# Antibody Fv variants against an ArsR family transcriptional regulator

Target, a bacterial ArsR family transcriptional regulator: MSDPTVPDIDTLLHEPVRLRLLTFLSMLERADFMYLLRQSGVSKGNLSVQMAKLEEAGIVSVDKELVDGRPRTTYSLSAKGRKALSQYKRTMQEVLSKLPD

Starting Fv, numbered sequentially along each chain: VH: QVQLVQSGAEVKKPGASVKVSCKASGYTFTRYAINWVRQATGQGLEWMGWMKPKNGETGYAQKFQGRVTMTRNTSISTAYMELSSLRSEDTAVYYCARRLVLPDGAYLLTLGVWGQGTTVTVSS VL: QSVLTQPPSVSAAPGQKVTISCSGSSSLSANPNFYWYQQLPGTAPKLLIYSNNKRPSGIPDRFSGSKSGTSATLGITGLQTGDEADYYCGTTDLGVIPSIVFGGGTKLTVL

Structure prediction before any mutation:
């Protein structure tokens, strides 16, 4: 029989801006930078930093290519990212269940 | 115009394999996953899986795991679905489809463009 | 046991309104996104509705969609004989491998 515990929360995912971005990406195959900028409501620089953190951790995949001669960057959740977000959801459900009413 | 054009009808014996092709035009083939959906006569739609042309990554429905192989040839913008160990229950129309793309920079998982279908008949 | 359940058939007269239901099982997420397809006889499916209530370009506004919890409804007003088709709801199962789930389909007869 294990002791009662409160599970650790993934601090990479447990950040309001990153969680919002990841939630949008979870419903999409991918999205470009401007879409995510509009959805997040943060500065362009902050969005760039947040996406770089997620890419470095392997949570988000980045695809850079030319479309009609213009650079286009698109973002998607990686397989690792989808697993991490699924686990985060389970963890938060457990944490919330332990909070008093 | 975005089009997906599929190979012609096939008649196969039980135990054989079939490979259906899906040639894409009107867009950059490597940017969008190709999905495969089948429909037995008088029946509903059944999703089989997706394949990402850029790297060949696949995701198969559990029912078809072990029998289906989805591949591509990017030089001719063509996706392939091969189903092995055919049975009479595999008699169906097989569709390829591409996801809907919105102008607002979001790429949806919803299927927006469909091929014309390829009838595969499995009979002894 | 289907994840999405649709009535097998519905009918209505030309000019009338019809709705087609799509009931999700408890295994769906609490907030699924639904889409709808029309399949005319002998043709490939055609997307009518995405993101619960949005129409792709070229779909007339007499087709509408709505969602309540894990259930979706397709509405068709001003019925025409050319609307006689099979209608499928669909959603994405947002697991590690995103997958697509279809309802069993509803045959619309225009009498």
């Amino acid at each position: 029989m294990s002791d009662p515990t409160v599970p650790d929360i993934d601090t990479l995912l447990h950040e309001p801006v990153r969680l919002r971005l990841l939630t949008f990406l979870s419903m999409l195959e991918r999205a470009d930078f401007m879409y995510l900028l509009r959805q997040s409501g943060v500065s362009k620089g902050n969005l760039s930093v947040q996406m770089a953190k997620l890419e470095e951790a392997g949570i988000v995949s980045v695809d850079k290519e030319l479309v009609d001669g213009r650079p286009r960057t698109t973002y998607s959740l990686s397989a690792k990212g989808r697993k991490a977000l699924s686990q985060y959801k389970r963890t938060m459900q457990e944490v919330l269940s332990k909070l008093p009413d | 115009q975005v089009q997906l054009v599929q190979s012609g009808a096939e008649v196969k014996k039980p135990g054989a394999s079939v490979k259906v092709s899906c040639k894409a035009s009107g867009y950059t083939f490597t940017r969008y996953a190709i999905n495969w959906v089948r429909q037995a006569t008088g029946q509903g739609l059944e999703w089989m899986g997706w394949m990402k042309p850029k790297n060949g990554e696949t995701g198969y429905a559990q029912k078809f795991q072990g029998r289906v192989t989805m591949t591509r040839n990017t030089s001719i913008s063509t996706a392939y679905m091969e189903l092995s160990s055919l049975r009479s229950e595999d008699t169906a129309v097989y569709y390829c489809a591409r996801r809907l793309v919105l102008p607002d920079g979001a790429y949806l998982l919803t299927l927006g463009v469909w091929g014309q279908g390829t009838t595969v008949t499995v009979s002894s | 046991q289907s994840v999405l359940t649709q009535p097998p058939s519905v009918s209505a007269a030309p000019g009338q309104k019809v709705t087609i239901s799509c009931s999700g099982s408890s295994s769906l997420s609490a907030n699924p996104n639904f889409y709808w397809y029309q399949q005319l006889p002998g043709t490939a499916p055609k997307l009518l509705i995405y993101s619960n209530n949005k129409r792709p370009s070229g779909i007339p506004d007499r087709f509408s969609g709505s969602k309540s919890g894990t259930s979706a409804t397709l509405g068709i007003t001003g019925l025409q004989t050319g609307d006689e088709a099979d209608y499928y709801c669909g959603t994405t199962d947002l697991g590690v491998i995103p997958s697509i789930v279809f309802g069993g389909g509803t045959k619309l007869t225009v009498l």

All structures and binding changes here were computed, and none was measured in the lab.

## Step 1: VH L108->V

VH L108->V was predicted to destabilize the complex severely. This CDR-H3 leucine had only grazed target L28 and E29, yet with valine the Fv could not be placed reliably. Such light contacts did not explain the loss, though the leucine may have supported the loop's shape.

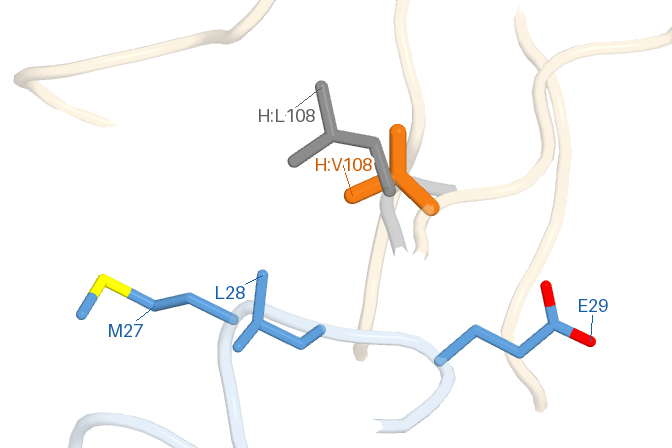
VH L108->V beside target M27, L28 and E29, with the old side chain gray, the new one orange and target residues blue. These views use one predicted model apiece and draw its polar contacts as dashes; the text counts only contacts that most of the models share.

## Step 2: VH G105->Q

Set against the starting design, VH G105->Q was far inferior in predicted binding. The glycine had made a main-chain hydrogen bond with D32 on a target strand, and the variant had no dependable binding mode. A side chain may have crowded this close approach or strained CDR-H3.

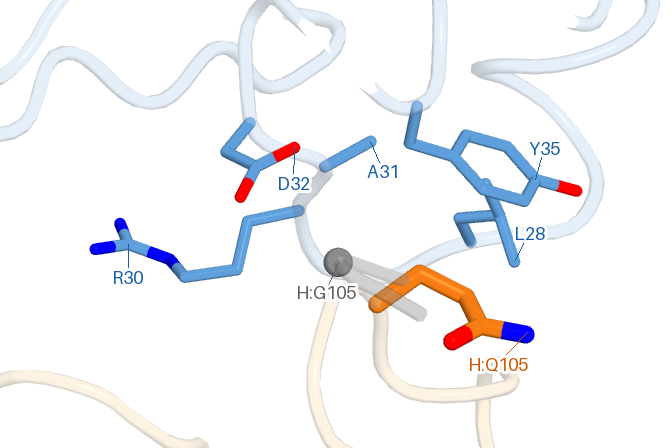
VH G105->Q near target A31, D32 and Y35.

## Step 3: VH L109->N

VH L109->N seemed to hurt modelled binding badly. The leucine had rested against target L28 and E29, and no convincing complex emerged without it. The shorter, polar asparagine probably could not replace that nonpolar packing.

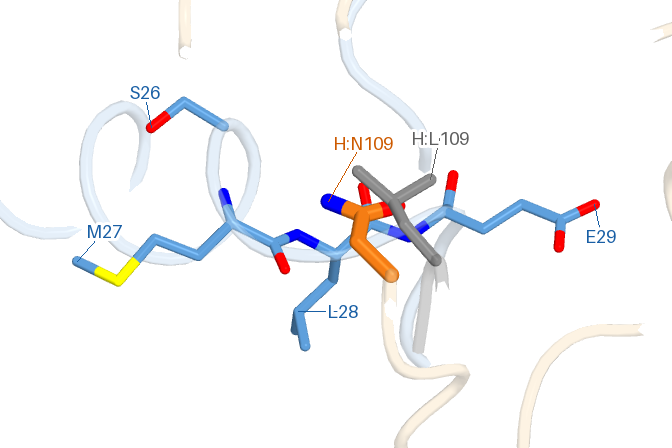
VH L109->N with target M27, L28 and E29.

## Step 4: VH R31->Y

After VH R31->Y, predicted affinity was about level with the start, and the swap was not kept. In CDR-H1, the arginine had made a backbone hydrogen bond to target R30 and a salt bridge to E65, while lying near the like-charged target R72. Tyrosine instead packed along target K64, E65 and L66.

Elsewhere, VH Y32 met target E65, and VH R99 took over the salt bridge to it but approached target R30. VH D104 lost its packing against target Y35. These gains and losses may have cancelled.

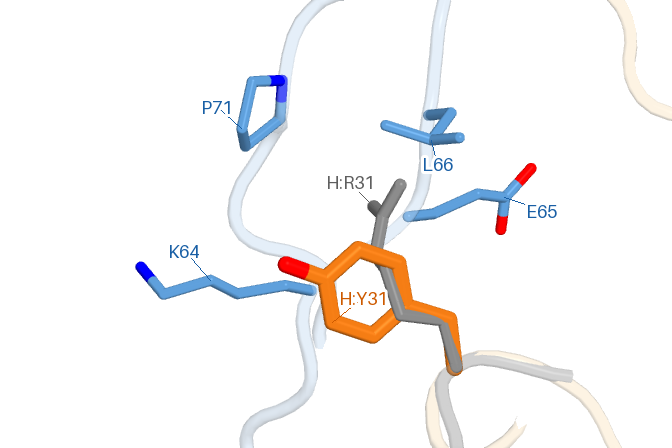
VH R31->Y near target K64, E65 and L66, with the old binder laid onto the new pose.

## Step 5: VH L108->I / VL P98->Q

The VH L108->I / VL P98->Q variant was a worse predicted binder than the start. The CDR-L3 proline had leaned on R82 in a target helix, while the leucine had hardly reached the target. The variant's placement was uncertain, and neither swap could be blamed separately.

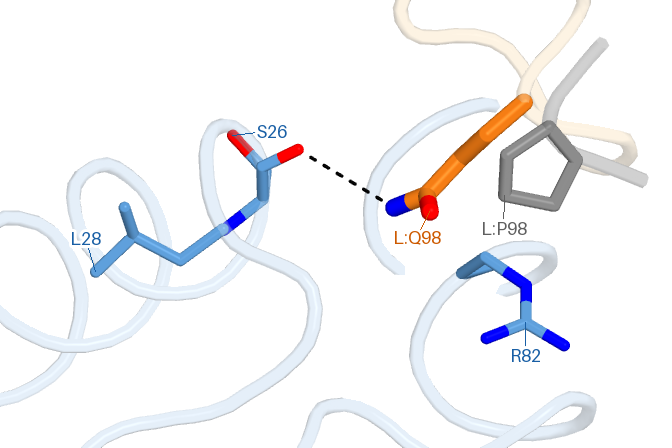
VL P98->Q with target S26, L28 and R82.

## Step 6: VH Y32->H

VH Y32->H raised predicted affinity and was carried forward. Tyrosine had only brushed target E29, and histidine touched E29 and R30 just as lightly. A smaller polar ring may have suited this charged stretch, but the contacts gave no clear explanation.

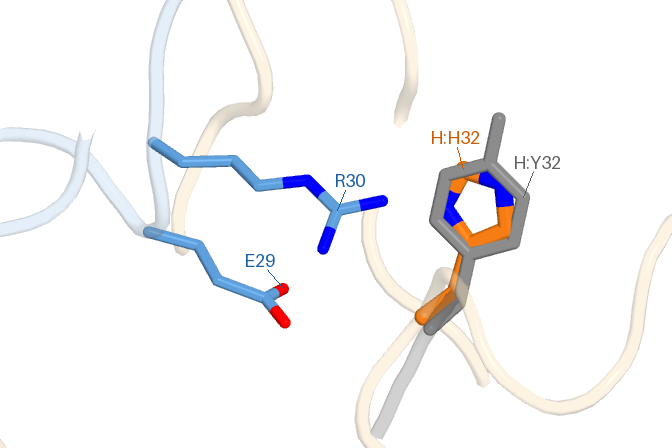
VH Y32->H beside target E29 and R30.

## Step 7: VH A106->L

VH A106->L left the modelled complex about as stable as that of the best design so far, so alanine stayed. Both residues packed against target L28 and Y35, suggesting that a methyl group already served this hydrophobic patch. VH R31 also lost its proximity to target R72, without evident benefit.

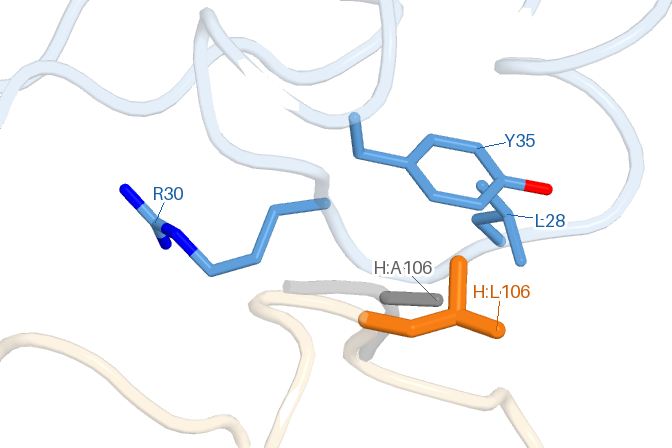
VH A106->L with target L28, R30 and Y35.

## Step 8: VH G105->M

Compared with the best design so far, VH G105->M was far inferior in computed binding. Glycine's backbone pairing with target D32 gave way to an unresolved binding mode. Nonpolar methionine fared like polar glutamine, which pointed to size or backbone geometry as the problem.

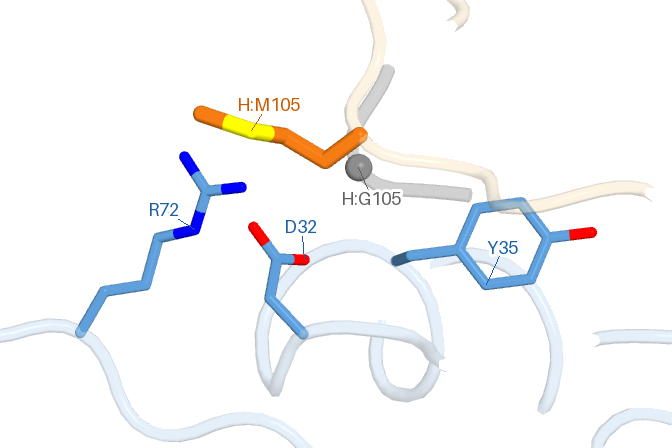
VH G105->M near target D32, Y35 and R72.

## Step 9: VH A33->H / VH G105->Y

VH A33->H / VH G105->Y seemed to hurt predicted binding, and the pair was dropped. Histidine packed against target E29 but lacked alanine's backbone hydrogen bond to it. Tyrosine preserved the main-chain bond to target D32 and lay against D32 and R72, so a side chain could fit here in some form.

VH R31 gained packing with target V67, and VH D104 a salt bridge to target R38. However, VH A106 came away from target L28, and VH Y107 from target T74. The losses may have outweighed the gains, with each swap's share unknown.

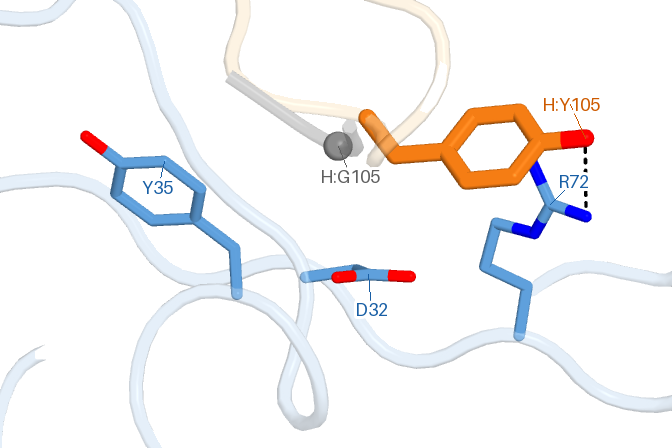
VH G105->Y with target D32, Y35 and R72.

## Step 10: VH A106->D / VL G95->L

After VH A106->D / VL G95->L, the Fv showed a large loss in predicted affinity relative to the best design so far. Alanine had sat against target L28 and Y35, and the glycine had skimmed target R82. The variant found no reliable placement. A charge on that hydrophobic patch was a plausible cause, but so was losing glycine's flexibility in CDR-L3.

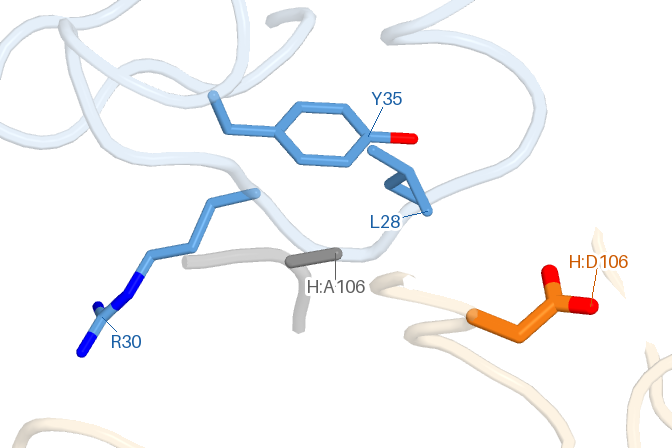
VH A106->D laid onto the earlier design's pose, near target L28, R30 and Y35.

## Step 11: VH Y107->T

The VH Y107->T variant was a far better predicted binder than the best design so far and replaced it. Tyrosine had packed against target R30 and T74 and hydrogen-bonded to R72. Threonine kept the main-chain bonds to target E29 and R30 and packed against those same residues, while VH R31 lost its packing with target E65.

Beta-branched threonine favors an extended backbone, so it may have steadied the pairing with the target strand enough to outweigh the ring's contacts.

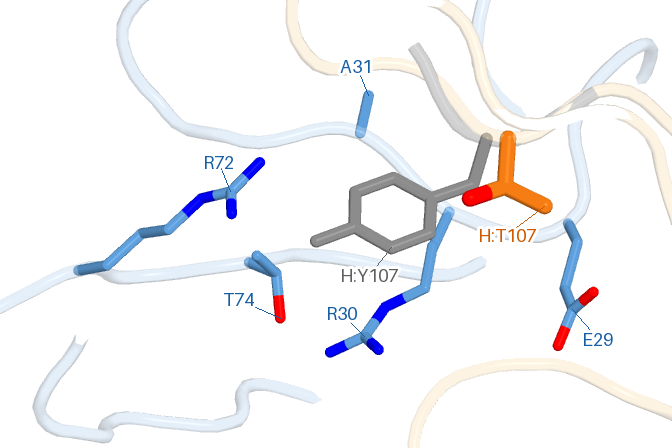
VH Y107->T among target E29, R30, R72 and T74.

## Step 12: VH A106->Y

VH A106->Y lowered predicted affinity and was not kept. Tyrosine retained the contacts with target L28 and Y35 and added A31, but VH D104 no longer packed against target Y35. Since leucine had been tolerated, the site seemed to accept moderate bulk, while a large ring may have displaced the neighboring part of the loop.

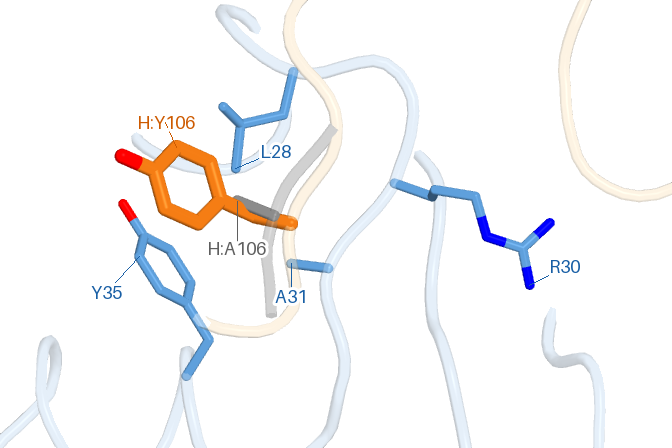
VH A106->Y beside target L28, A31 and Y35.

## Step 13: VH G105->L

VH G105->L strongly destabilized the modelled complex relative to the best design so far. Glycine had still been paired with target D32, whereas leucine yielded no trustworthy arrangement. The preference for glycine thus persisted with VH T107 in place.

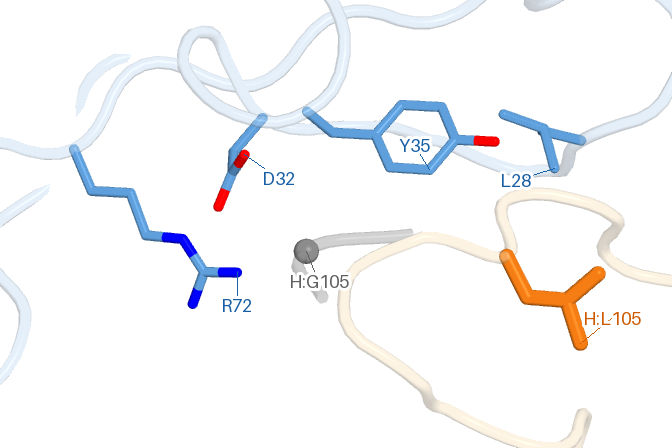
VH G105->L laid onto the earlier design's pose, near target D32, Y35 and R72.

## Step 14: VH R31->Y

Set against the best design so far, which now carried VH H32 and T107, VH R31->Y was about equal in predicted binding and was not adopted. The backbone hydrogen bond to target R30 survived. Arginine's salt bridge to target E65 and packing against R30 disappeared, as did its closeness to the positive target R30 and R72. Tyrosine packed against target E65 and hydrogen-bonded to the L66 backbone, apparently an even trade.

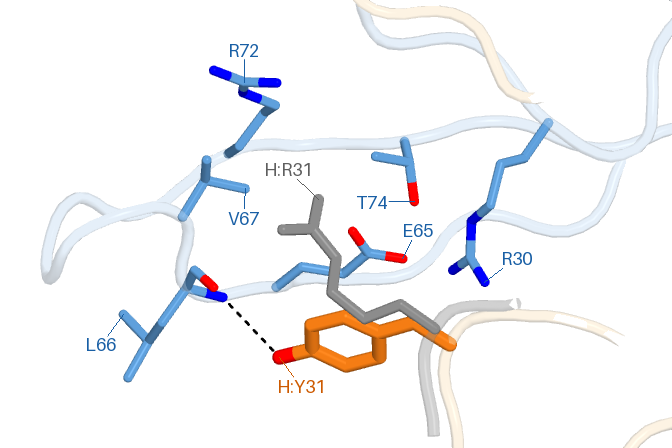
VH R31->Y with target R30, E65, L66 and R72.

## Step 15: VH R31->Y / VH R99->Y

VH R31->Y / VH R99->Y seemed to help predicted binding, and both swaps were carried forward. VH Y31 made the same contacts as in step 14. VH Y99 still packed against target E29, without arginine's salt bridge. VH H32 gained a hydrogen bond to target E29 and packing against target R30, while VH T107 lost its packing on that arginine.

Because VH R31->Y alone had been neutral, the gain appeared to need VH R99->Y, alone or in combination. Removing that arginine may have freed target E29 for the histidine.

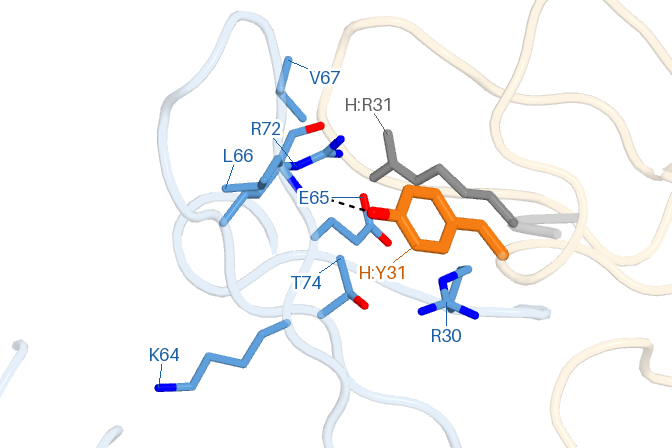
VH R31->Y near target R30, K64, E65 and L66.

## Step 16: VH H32->F

After VH H32->F, predicted affinity was roughly on a par with the best design so far, and histidine stayed. Phenylalanine kept the packing against target R30 but lost both the packing and the hydrogen bond with E29. That bond therefore seemed dispensable, casting doubt on it as the explanation for step 15.

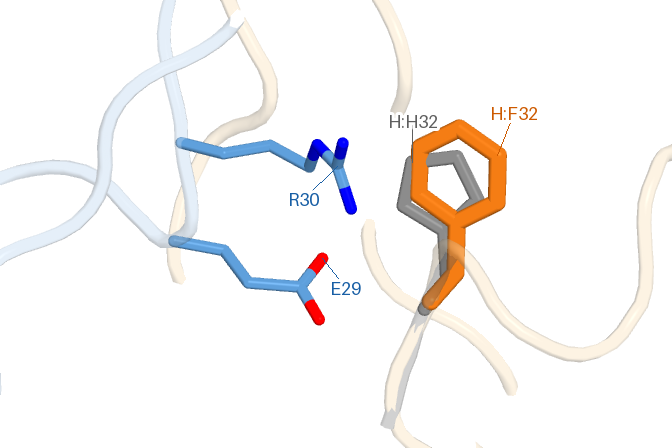
VH H32->F beside target E29 and R30.

## Step 17: VH L109->V / VL P98->T

The VH L109->V / VL P98->T variant was a far worse predicted binder than the best design so far. Leucine had spanned target M27, L28 and E29, and proline had rested on target R82. No credible complex formed with the replacements. Valine's shorter reach would fit the earlier asparagine result, but losing proline may also have contributed.

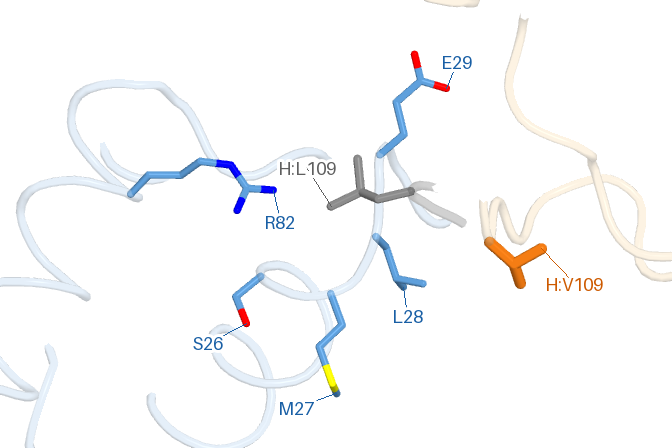
VH L109->V laid onto the earlier design's pose, near target M27, L28 and E29.

## VH R31->Y / Y32->H / R99->Y / Y107->T

The best design overall carried these swaps from steps 6, 11 and 15. Its interface was confidently modelled, and it was predicted to bind far better than the start.

Final Fv: VH: QVQLVQSGAEVKKPGASVKVSCKASGYTFTYHAINWVRQATGQGLEWMGWMKPKNGETGYAQKFQGRVTMTRNTSISTAYMELSSLRSEDTAVYYCARYLVLPDGATLLTLGVWGQGTTVTVSS VL: QSVLTQPPSVSAAPGQKVTISCSGSSSLSANPNFYWYQQLPGTAPKLLIYSNNKRPSGIPDRFSGSKSGTSATLGITGLQTGDEADYYCGTTDLGVIPSIVFGGGTKLTVL

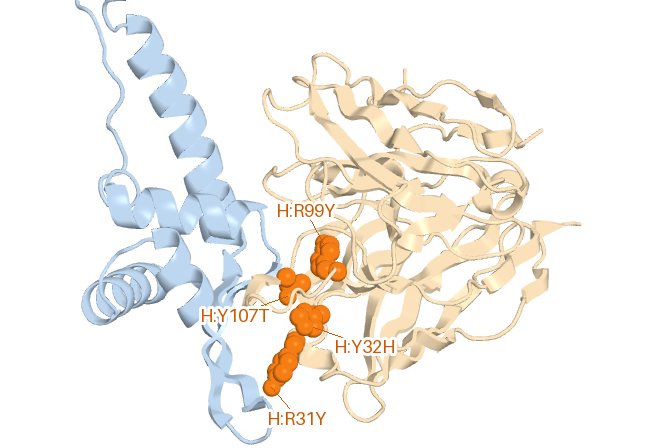
The whole final complex, with the target pale blue, the Fv pale orange and side chains that differ from the start as orange spheres.

## What the target wanted from a binder

The predictions favored a CDR-H3 that paired its backbone with the target strand from E29 to D32, using glycine at VH 105 and threonine at VH 107. Around that pairing, they preferred alanine or leucine at VH 106 against target L28 and Y35, and leucines at VH 108 and 109.

Tyrosines at VH 31 and 99 together did better than arginines, and histidine or phenylalanine served at VH 32. Other contacts came from residues never varied alone: VH A33 with target E29, VH K54 with target D63, VH D104 with target Y35 and R38, and the nonpolar VL L94, V96 and P98 with target M27, K83 and R82, respectively.

The predictions disfavored side chains at VH 105, a large ring at VH 106 and shorter residues at VH 108 or 109. A negative charge at VH 106 and replacement of VL P98 also looked risky, though only paired swaps tested them.